# Fitting a nanobody to a bacterial DUF1844 protein

How do you grip a surface where greasy side chains lie among hydroxyls and charges? Covering the first is favorable, but burying the others without a partner is costly. That is the problem posed by this largely helical site on a bacterial DUF1844 domain-containing protein. Every structure and binding effect here comes from computation rather than experiment.

Our target: MTEKDSPVSIDFSTFAVSLGSAALMGLGLAKNPATGNFEKNLDSAKLHIDLLTMLKEKTKGNLTKEEEELLNALLYDTKMRYVEVVKGESKEETKAK

Our starting nanobody: DVQLVESGGGLVQAGGSLGLSCAASGTSLIYAEVGWYRQAPGKQREMVATSLLDVKINYADSAKGRFTISRDNAKNTVYLQMNSLKPEDTAVYYCNYVEFVPGQPSLNYWGQGTQVTVSS

Predicted starting complex, target first:
Amino acid sequence: MTEKDSPVSIDFSTFAVSLGSAALMGLGLAKNPATGNFEKNLDSAKLHIDLLTMLKEKTKGNLTKEEEELLNALLYDTKMRYVEVVKGESKEETKAK
Amino acid sequence: DVQLVESGGGLVQAGGSLGLSCAASGTSLIYAEVGWYRQAPGKQREMVATSLLDVKINYADSAKGRFTISRDNAKNTVYLQMNSLKPEDTAVYYCNYVEFVPGQPSLNYWGQGTQVTVSS
């Protein structure tokens, strides 16, 4: 590996994405890399989506255009996936599919 | 045990096009920063293209207007479409994933590389 390919230092965008990744883990859509396992926990997923929401409010008017667009896309995507997972659990009770 | 497998390399004439793929297993692409890097003989590895959520997209100056990074999250695959290829694009192309997890250093993954050769 070269130095250019070393781990990326943290900034606002990668911090926000890290919260989104934790939300995915809670949704059961990504593995926890520390354990190598899927560890679904909807309360944790909702917590991290709420953290992203709070982050948007606390940074209002203080983000670059790119940062704001990324945070908005992340919020939209995590919320959409949360709804789909909750709907999928309702359909699984009926064994539809 | 994350694995990244590049494919699509080969020999192509100058002015031609080539599509590279990188299939990931053992992780999810969705919020990873994905990228393509290349290394020509005797040169340092250089960034070609990166994408975070398809919102934060960067291209090297040498790639702008000719190359396009994209992803298909359902297939857990990232792509590099290369058009108007030049002999100086000859290199081994590597895909790269960076995962960001709260409270942990970022996790950086590399593929084995695929050779692209552009003839005059």
């Amino acid at each position: 590996m070269t130095e250019k390919d070393s781990p990326v230092s943290i900034d606002f965008s990668t911090f926000a994405v890290s919260l989104g990744s934790a939300a995915l883990m809670g949704l059961g859509l990504a593995k926890n890399p520390a354990t190598g396992n899927f560890e679904k926990n909807l309360d944790s997923a909702k917590l991290h989506i709420d953290l992203l929401t709070m982050l948007k409010e606390k940074t209002k008017g203080n983000l670059t255009k790119e940062e704001e667009e990324l945070l908005n896309a992340l919020l939209y995507d995590t919320k959409m996936r949360y709804v789909e997972v909750v709907k999928g659990e309702s359909k699984e009770e009926t064994k539809a599919k | 045990d994350v694995q990244l497998v590049e494919s699509g390399g080969g020999l192509v004439q100058a002015g031609g096009s080539l599509g590279l793929s990188c299939a990931a297993s053992g992780t999810s692409l969705i919020y990873a920063e994905v990228g393509w890097y290349r290394q020509a003989p005797g040169k340092q590895r250089e960034m070609v293209a990166t994408s975070l959520l398809d919102v934060k997209i960067n291209y090297a100056d040498s790639a702008k207007g000719r190359f396009t990074i994209s992803r298909d999250n359902a297939k857990n695959t990232v792509y590099l479409q290369m058009n108007s290829l030049k002999p100086e694009d000859t290199a081994v192309y590597y895909c790269n994933y960076v995962e960001f997890v709260p409270g942990q250093p970022s996790l950086n993954y590399w593929g084995q590389g695929t050779q692209v050769t552009v003839s005059s």

Numbering is sequential along each chain, without an antibody scheme. Each round mutates the baseline, the best nanobody so far.

## 1. Tyr31Arg/Glu99Arg

We begin in CDR1, where Tyr31 lies against target Gly20, Leu24, Leu74, Asp77 and Thr78, hydrogen bonding to Asp77 and the Thr78 backbone. Glu99, in CDR3, grazes target Pro33.

The pair is expected to reduce affinity sharply. No reliable binding geometry emerges, so we can only suspect that arginine's charge suits those leucines poorly.

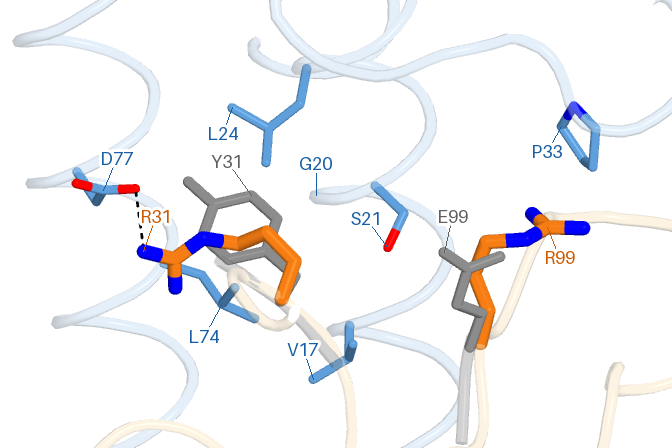
Tyr31Arg/Glu99Arg near target Leu24, Pro33 and Asp77, with old side chains gray, new ones orange and target residues blue. Only one of the repeated predictions is pictured each time, with dashes for its possible hydrogen bonds; the text follows the consensus of the predictions, so the two can differ.

## 2. Tyr31Arg/Val55Gly/Val101Ile

Arginine again replaces Tyr31. Val55, in CDR2, touches target Glu69 and Leu70, while Val101, in CDR3, meets target Met25 and Pro33.

Predicted affinity falls steeply, and the nanobody's placement is uncertain. Tyr31Arg is common to both rounds, though neither isolates it.

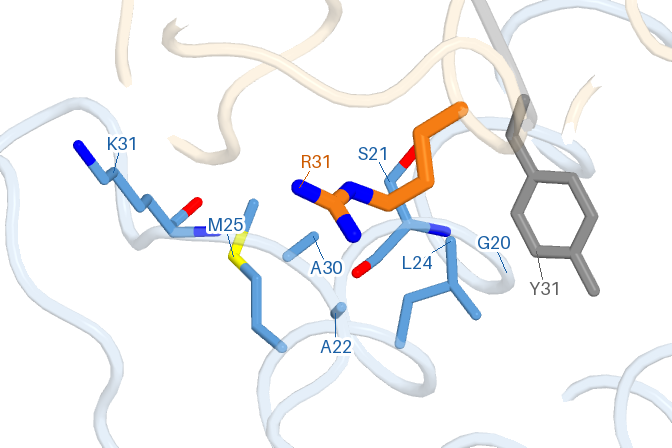
Tyr31Arg, overlaid on the earlier design's pose, near target Ser21, Leu24 and Met25.

## 3. Tyr31Ala

Now Tyr31 changes alone, giving up the ring that touches target Leu24 and Leu74.

This is expected to reduce affinity. The nanobody shifts: Ala31 meets target Ser21 and Leu24, and binder Asp54 gains a salt bridge to target Arg81, but binder Leu53 leaves target Leu70 and Leu74. The ring probably helps hold CDR2 in position.

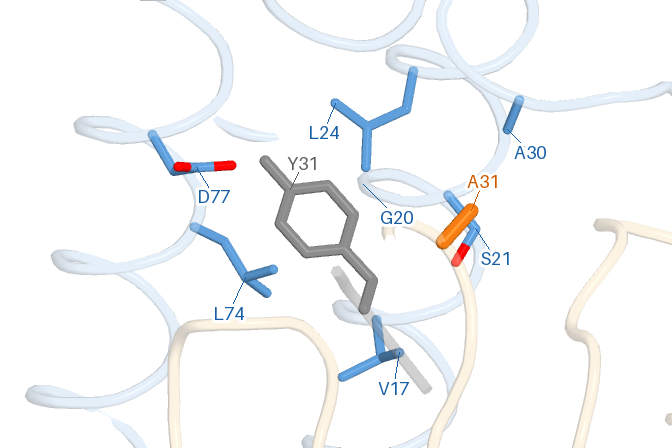
Tyr31Ala among target Ser21, Leu24 and Leu74.

## 4. Lys56His

Lys56, in CDR2, forms a salt bridge with target Asp11 and leans on Glu66.

Modelled binding weakens. Histidine touches target Leu70 and hydrogen bonds to the Glu66 backbone, but this shorter, mostly neutral side chain apparently cannot make up for the lost charge pair.

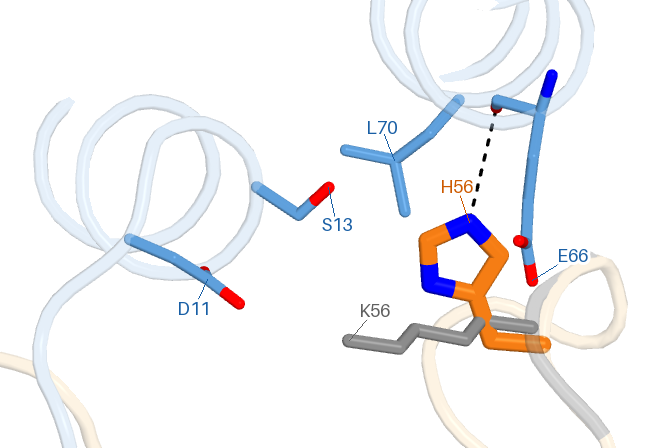
Lys56His beside target Asp11, Glu66 and Leu70.

## 5. Tyr31Phe/Leu52Ala/Val101Pro

Tyr31 loses the hydroxyl it offers target Asp77. Leu52, a CDR2 contact for target Val17 and Leu70, shrinks, and Val101, beside target Met25 and Pro33, becomes proline.

We expect a large loss of affinity. Without a trustworthy structure or single variants, we cannot apportion the blame.

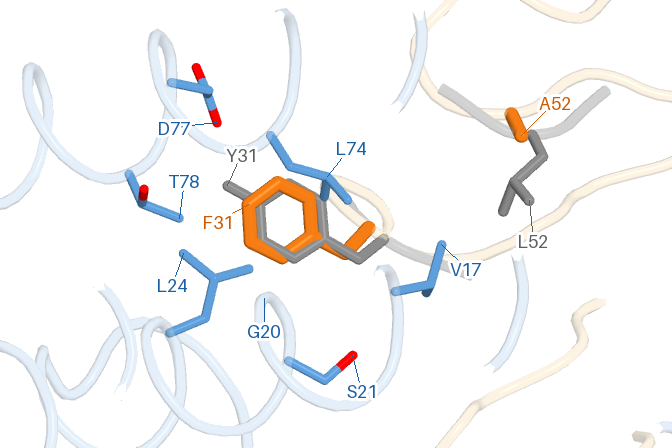
Tyr31Phe/Leu52Ala near target Val17, Leu74 and Asp77.

## 6. Tyr31Thr

Tyr31, which reaches target Asp77 and Thr78, now becomes a shorter hydroxyl-bearing residue.

The mutation is expected to reduce affinity. Threonine touches target Gly20 and hydrogen bonds to Ser21, but no longer meets Leu74, Asp77 or Thr78. A hydroxyl without the reach seems insufficient.

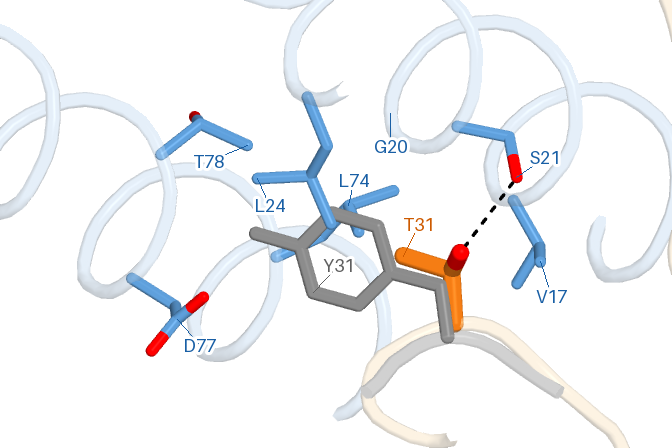
Tyr31Thr with target Gly20, Ser21 and Asp77.

## 7. Phe100Tyr

In CDR3, Phe100 rests on target Val8, Thr14 and Ser18, its backbone hydrogen bonding to Ser21.

Tyrosine is expected to enhance affinity, and it enters the baseline. It keeps those contacts except Val8 and shows no new hydrogen bond here, so the contacts leave the gain unexplained.

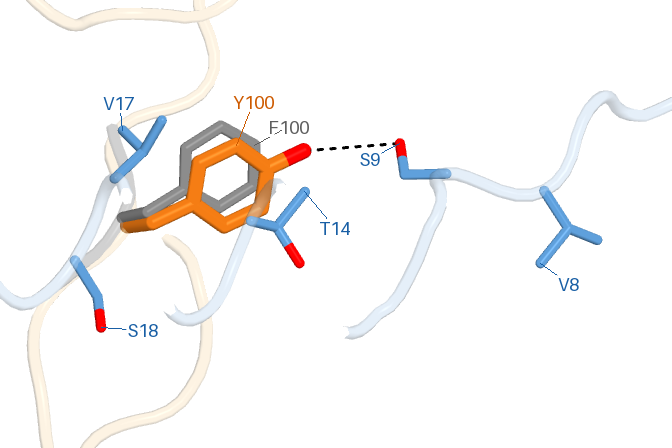
Phe100Tyr beside target Val8, Thr14 and Ser18.

## 8. Tyr31Gln/Leu52Lys/Leu107Lys

Here we replace Tyr31 by the target's Leu24 and Leu74, Leu52 by its Val17 and Leu70, and CDR3's Leu107 by its Pro33.

Computed affinity drops heavily, with no dependable arrangement of the complex. Putting an amide and two charges against nonpolar partners is plausibly costly.

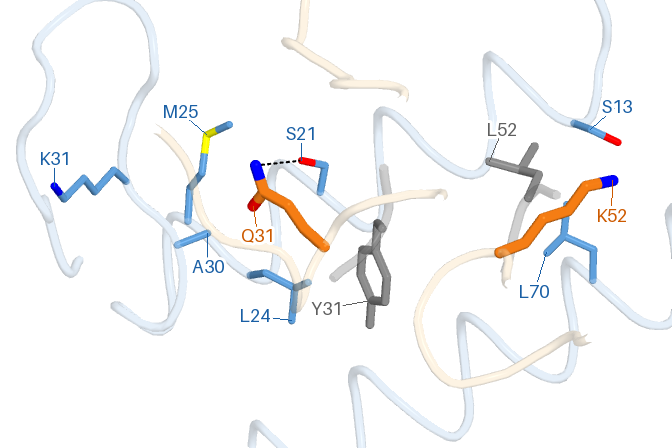
Tyr31Gln/Leu52Lys near target Ser13, Leu24 and Leu70.

## 9. Val101Leu

Val101, currently touching target Met25, grows by one carbon.

The prediction is tighter binding, so we keep leucine. It trades target Met25 for Pro33, perhaps because the longer side chain fits that loop better.

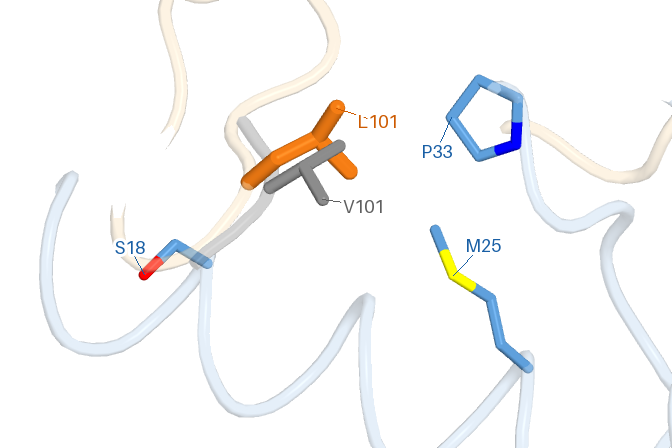
Val101Leu with target Met25 and Pro33.

## 10. Tyr100Thr/Asn108Thr

Both positions are in CDR3. Tyr100 covers target Thr14 and Ser18, and Asn108 touches target Glu3.

Together, the mutations are expected to reduce affinity greatly. Thr100 retains target Ser18 and the backbone bond to Ser21 but loses Thr14, while Thr108 finds no lasting partner. The nanobody's hydrogen bonds to target Lys31 also disappear. Losing the ring may matter, although it is not tested alone.

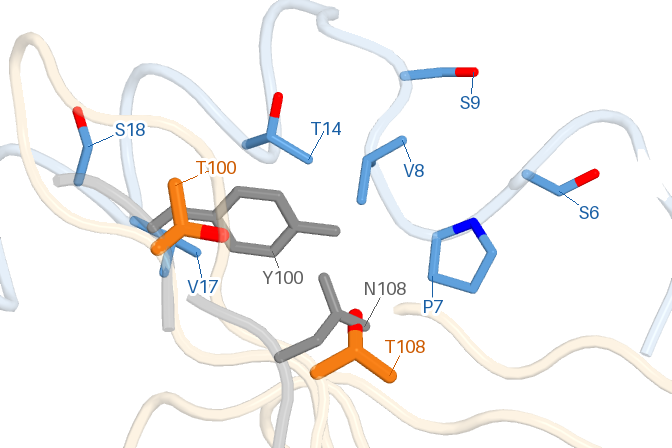
Tyr100Thr/Asn108Thr near target Val8, Thr14 and Ser18.

## 11. Leu52Trp/Pro102Lys/Ser106Tyr

Leu52 sits against target Ser13, Val17 and Leu70. In CDR3, Pro102 meets target Ser18 and Ala22, and Ser106 brushes target Val8.

Expected affinity declines. All three larger residues add contacts, including a hydrogen bond from Lys102 to target His48, yet binder Lys56 loses its salt bridge to target Asp11. Extra bulk may disturb the neighboring fit.

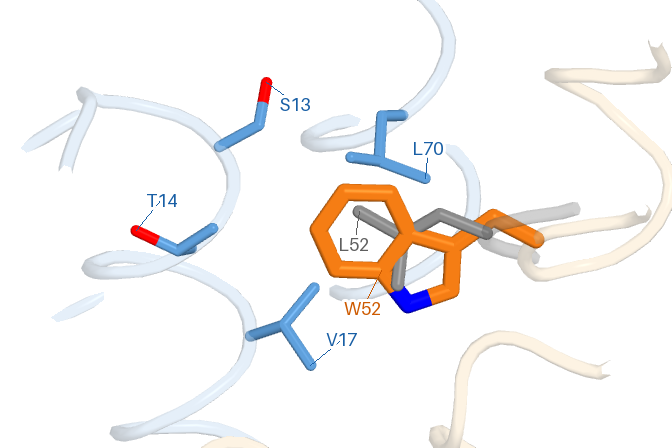
Leu52Trp against target Ser13, Thr14, Val17 and Leu70.

## 12. Tyr31Trp

Tyr31, hydrogen bonded to target Asp77 and the Thr78 backbone, becomes a larger aromatic.

Binding is predicted to be much weaker. Tryptophan still touches target Leu24, Leu74, Asp77 and Thr78, but makes neither hydrogen bond, and binder Ile30 loses target Leu24. Taken with alanine and threonine, this suggests that the site needs tyrosine's particular shape and hydroxyl placement.

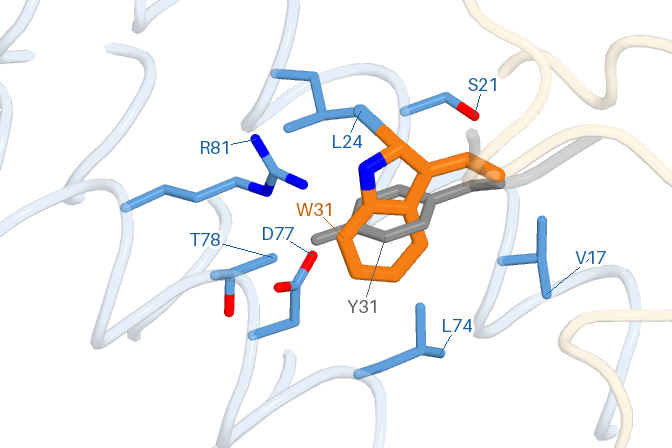
Tyr31Trp among target Leu24, Leu74, Asp77 and Thr78.

## 13. Leu29Asn/Glu99Ile

The nanobody's Leu29, in CDR1, has no consistent target partner, and Glu99 now skims target Met25.

This pair is expected to enhance affinity and joins the baseline. Asn29 hydrogen bonds to target Ser21, which Ile99 only grazes. Nearby, binder Ser28 bonds to the backbone of the target's own Leu29, while the bonds to target Lys31 are lost. The new polar pairing may help, as may removing a charge.

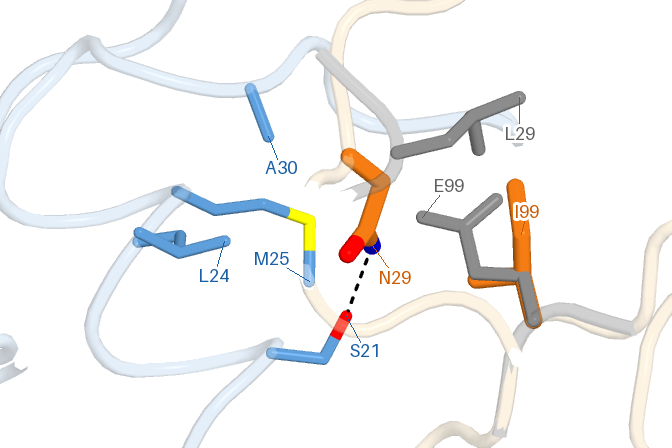
Leu29Asn/Glu99Ile near target Ser21, Leu24 and Met25.

## 14. Ile99Pro

Ile99 has just that glancing contact with target Ser21.

Proline lowers the predicted affinity. It makes no persistent contact, and binder Leu107 loses target Pro33. Because proline restricts the backbone, it probably alters the shape of CDR3.

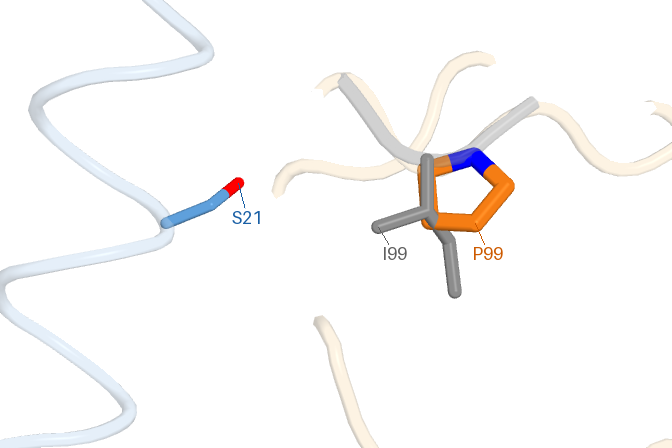
Ile99Pro beside target Ser21.

## 15. Ser106Ala

Ser106, now resting on target Val8, loses its hydroxyl.

Expected affinity is essentially unchanged, so the baseline stands. Alanine keeps that contact, and framework Tyr37 picks up target Pro7. The hydroxyl appears dispensable.

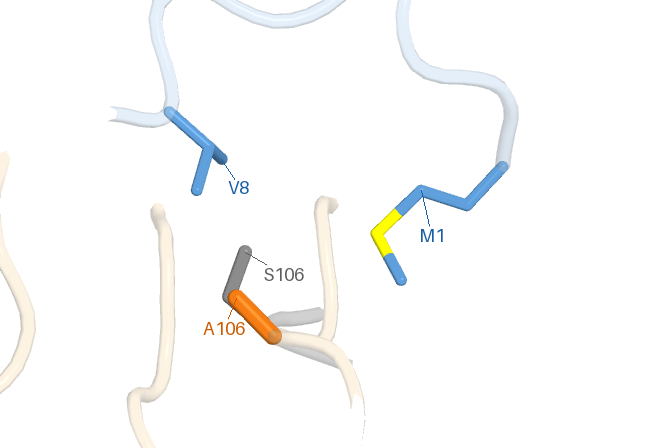
Ser106Ala with target Met1 and Val8.

## 16. Leu53Met

Leu53, in CDR2, lies across target Leu70 and Leu74.

Methionine is predicted to bind about equally well, and the baseline keeps leucine. The new side chain adds target Ala73 to those contacts, but either nonpolar residue seems adequate.

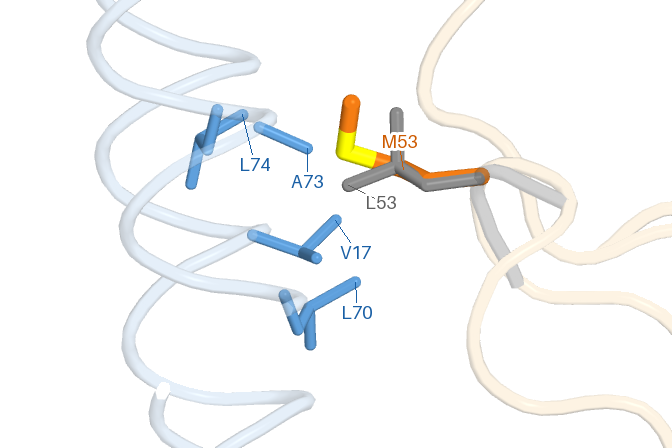
Leu53Met against target Leu70, Ala73 and Leu74.

## 17. Glu33Gln/Leu53Met/Ser106Ala

Glu33, in CDR1, has no regular target contact. It changes along with Leu53, on target Leu70 and Leu74, and Ser106, on target Val8.

The combination is expected to enhance affinity, and all three mutations are kept. Met53 and Ala106 make the same contacts as they do singly. Gln33 hydrogen bonds to the backbone of target Pro7, and binder Tyr37, Asn96 and Val98 gather against that proline. Since the other two mutations are neutral alone, Glu33Gln is the likeliest contributor, though a joint effect remains possible.

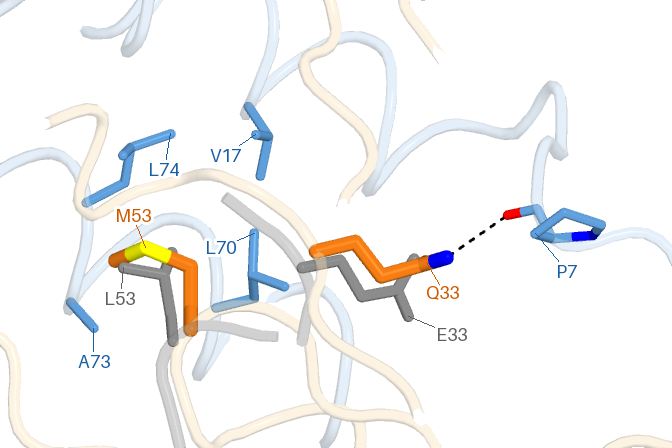
Glu33Gln/Leu53Met near target Pro7, Leu70, Ala73 and Leu74.

## What this target wants

The best design carries Leu29Asn/Glu33Gln/Leu53Met/Glu99Ile/Phe100Tyr/Val101Leu/Ser106Ala. Its interface is confidently modelled, and its expected affinity is far above that of the start.

Its sequence: DVQLVESGGGLVQAGGSLGLSCAASGTSNIYAQVGWYRQAPGKQREMVATSLMDVKINYADSAKGRFTISRDNAKNTVYLQMNSLKPEDTAVYYCNYVIYLPGQPALNYWGQGTQVTVSS

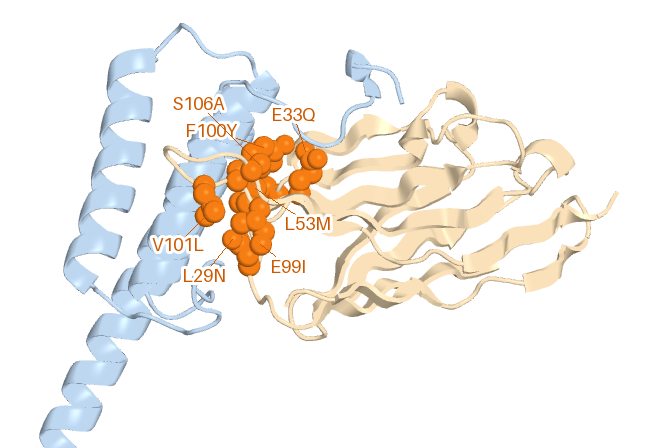
The final complex, with the target pale blue, the binder pale orange and side chains that differ from the start as orange spheres.

Above all, the predictions favor tyrosine at binder position 31, spanning target Leu24 and Leu74 while hydrogen bonding to Asp77. In CDR2, they favor medium-sized nonpolar residues at 52, 53 and 55 around target Leu70, with Lys56 pairing with target Asp11.

In CDR3, they prefer Tyr100 over target Thr14, Val17 and Ser18. In the final model, this tyrosine also hydrogen bonds to the target backbone at Pro7 and Ser9. Leucine is preferred at binder position 101, although its contact does not persist. Neutral amides at binder positions 29 and 33 suit target Ser21 and the Pro7 backbone, with the caveat that both arrive alongside other mutations.

The predictions argue against replacing the nanobody's Tyr31, giving up its Lys56 salt bridge or putting proline at 99. More tentatively, they discourage adding charge or bulk where a nonpolar side chain already fits.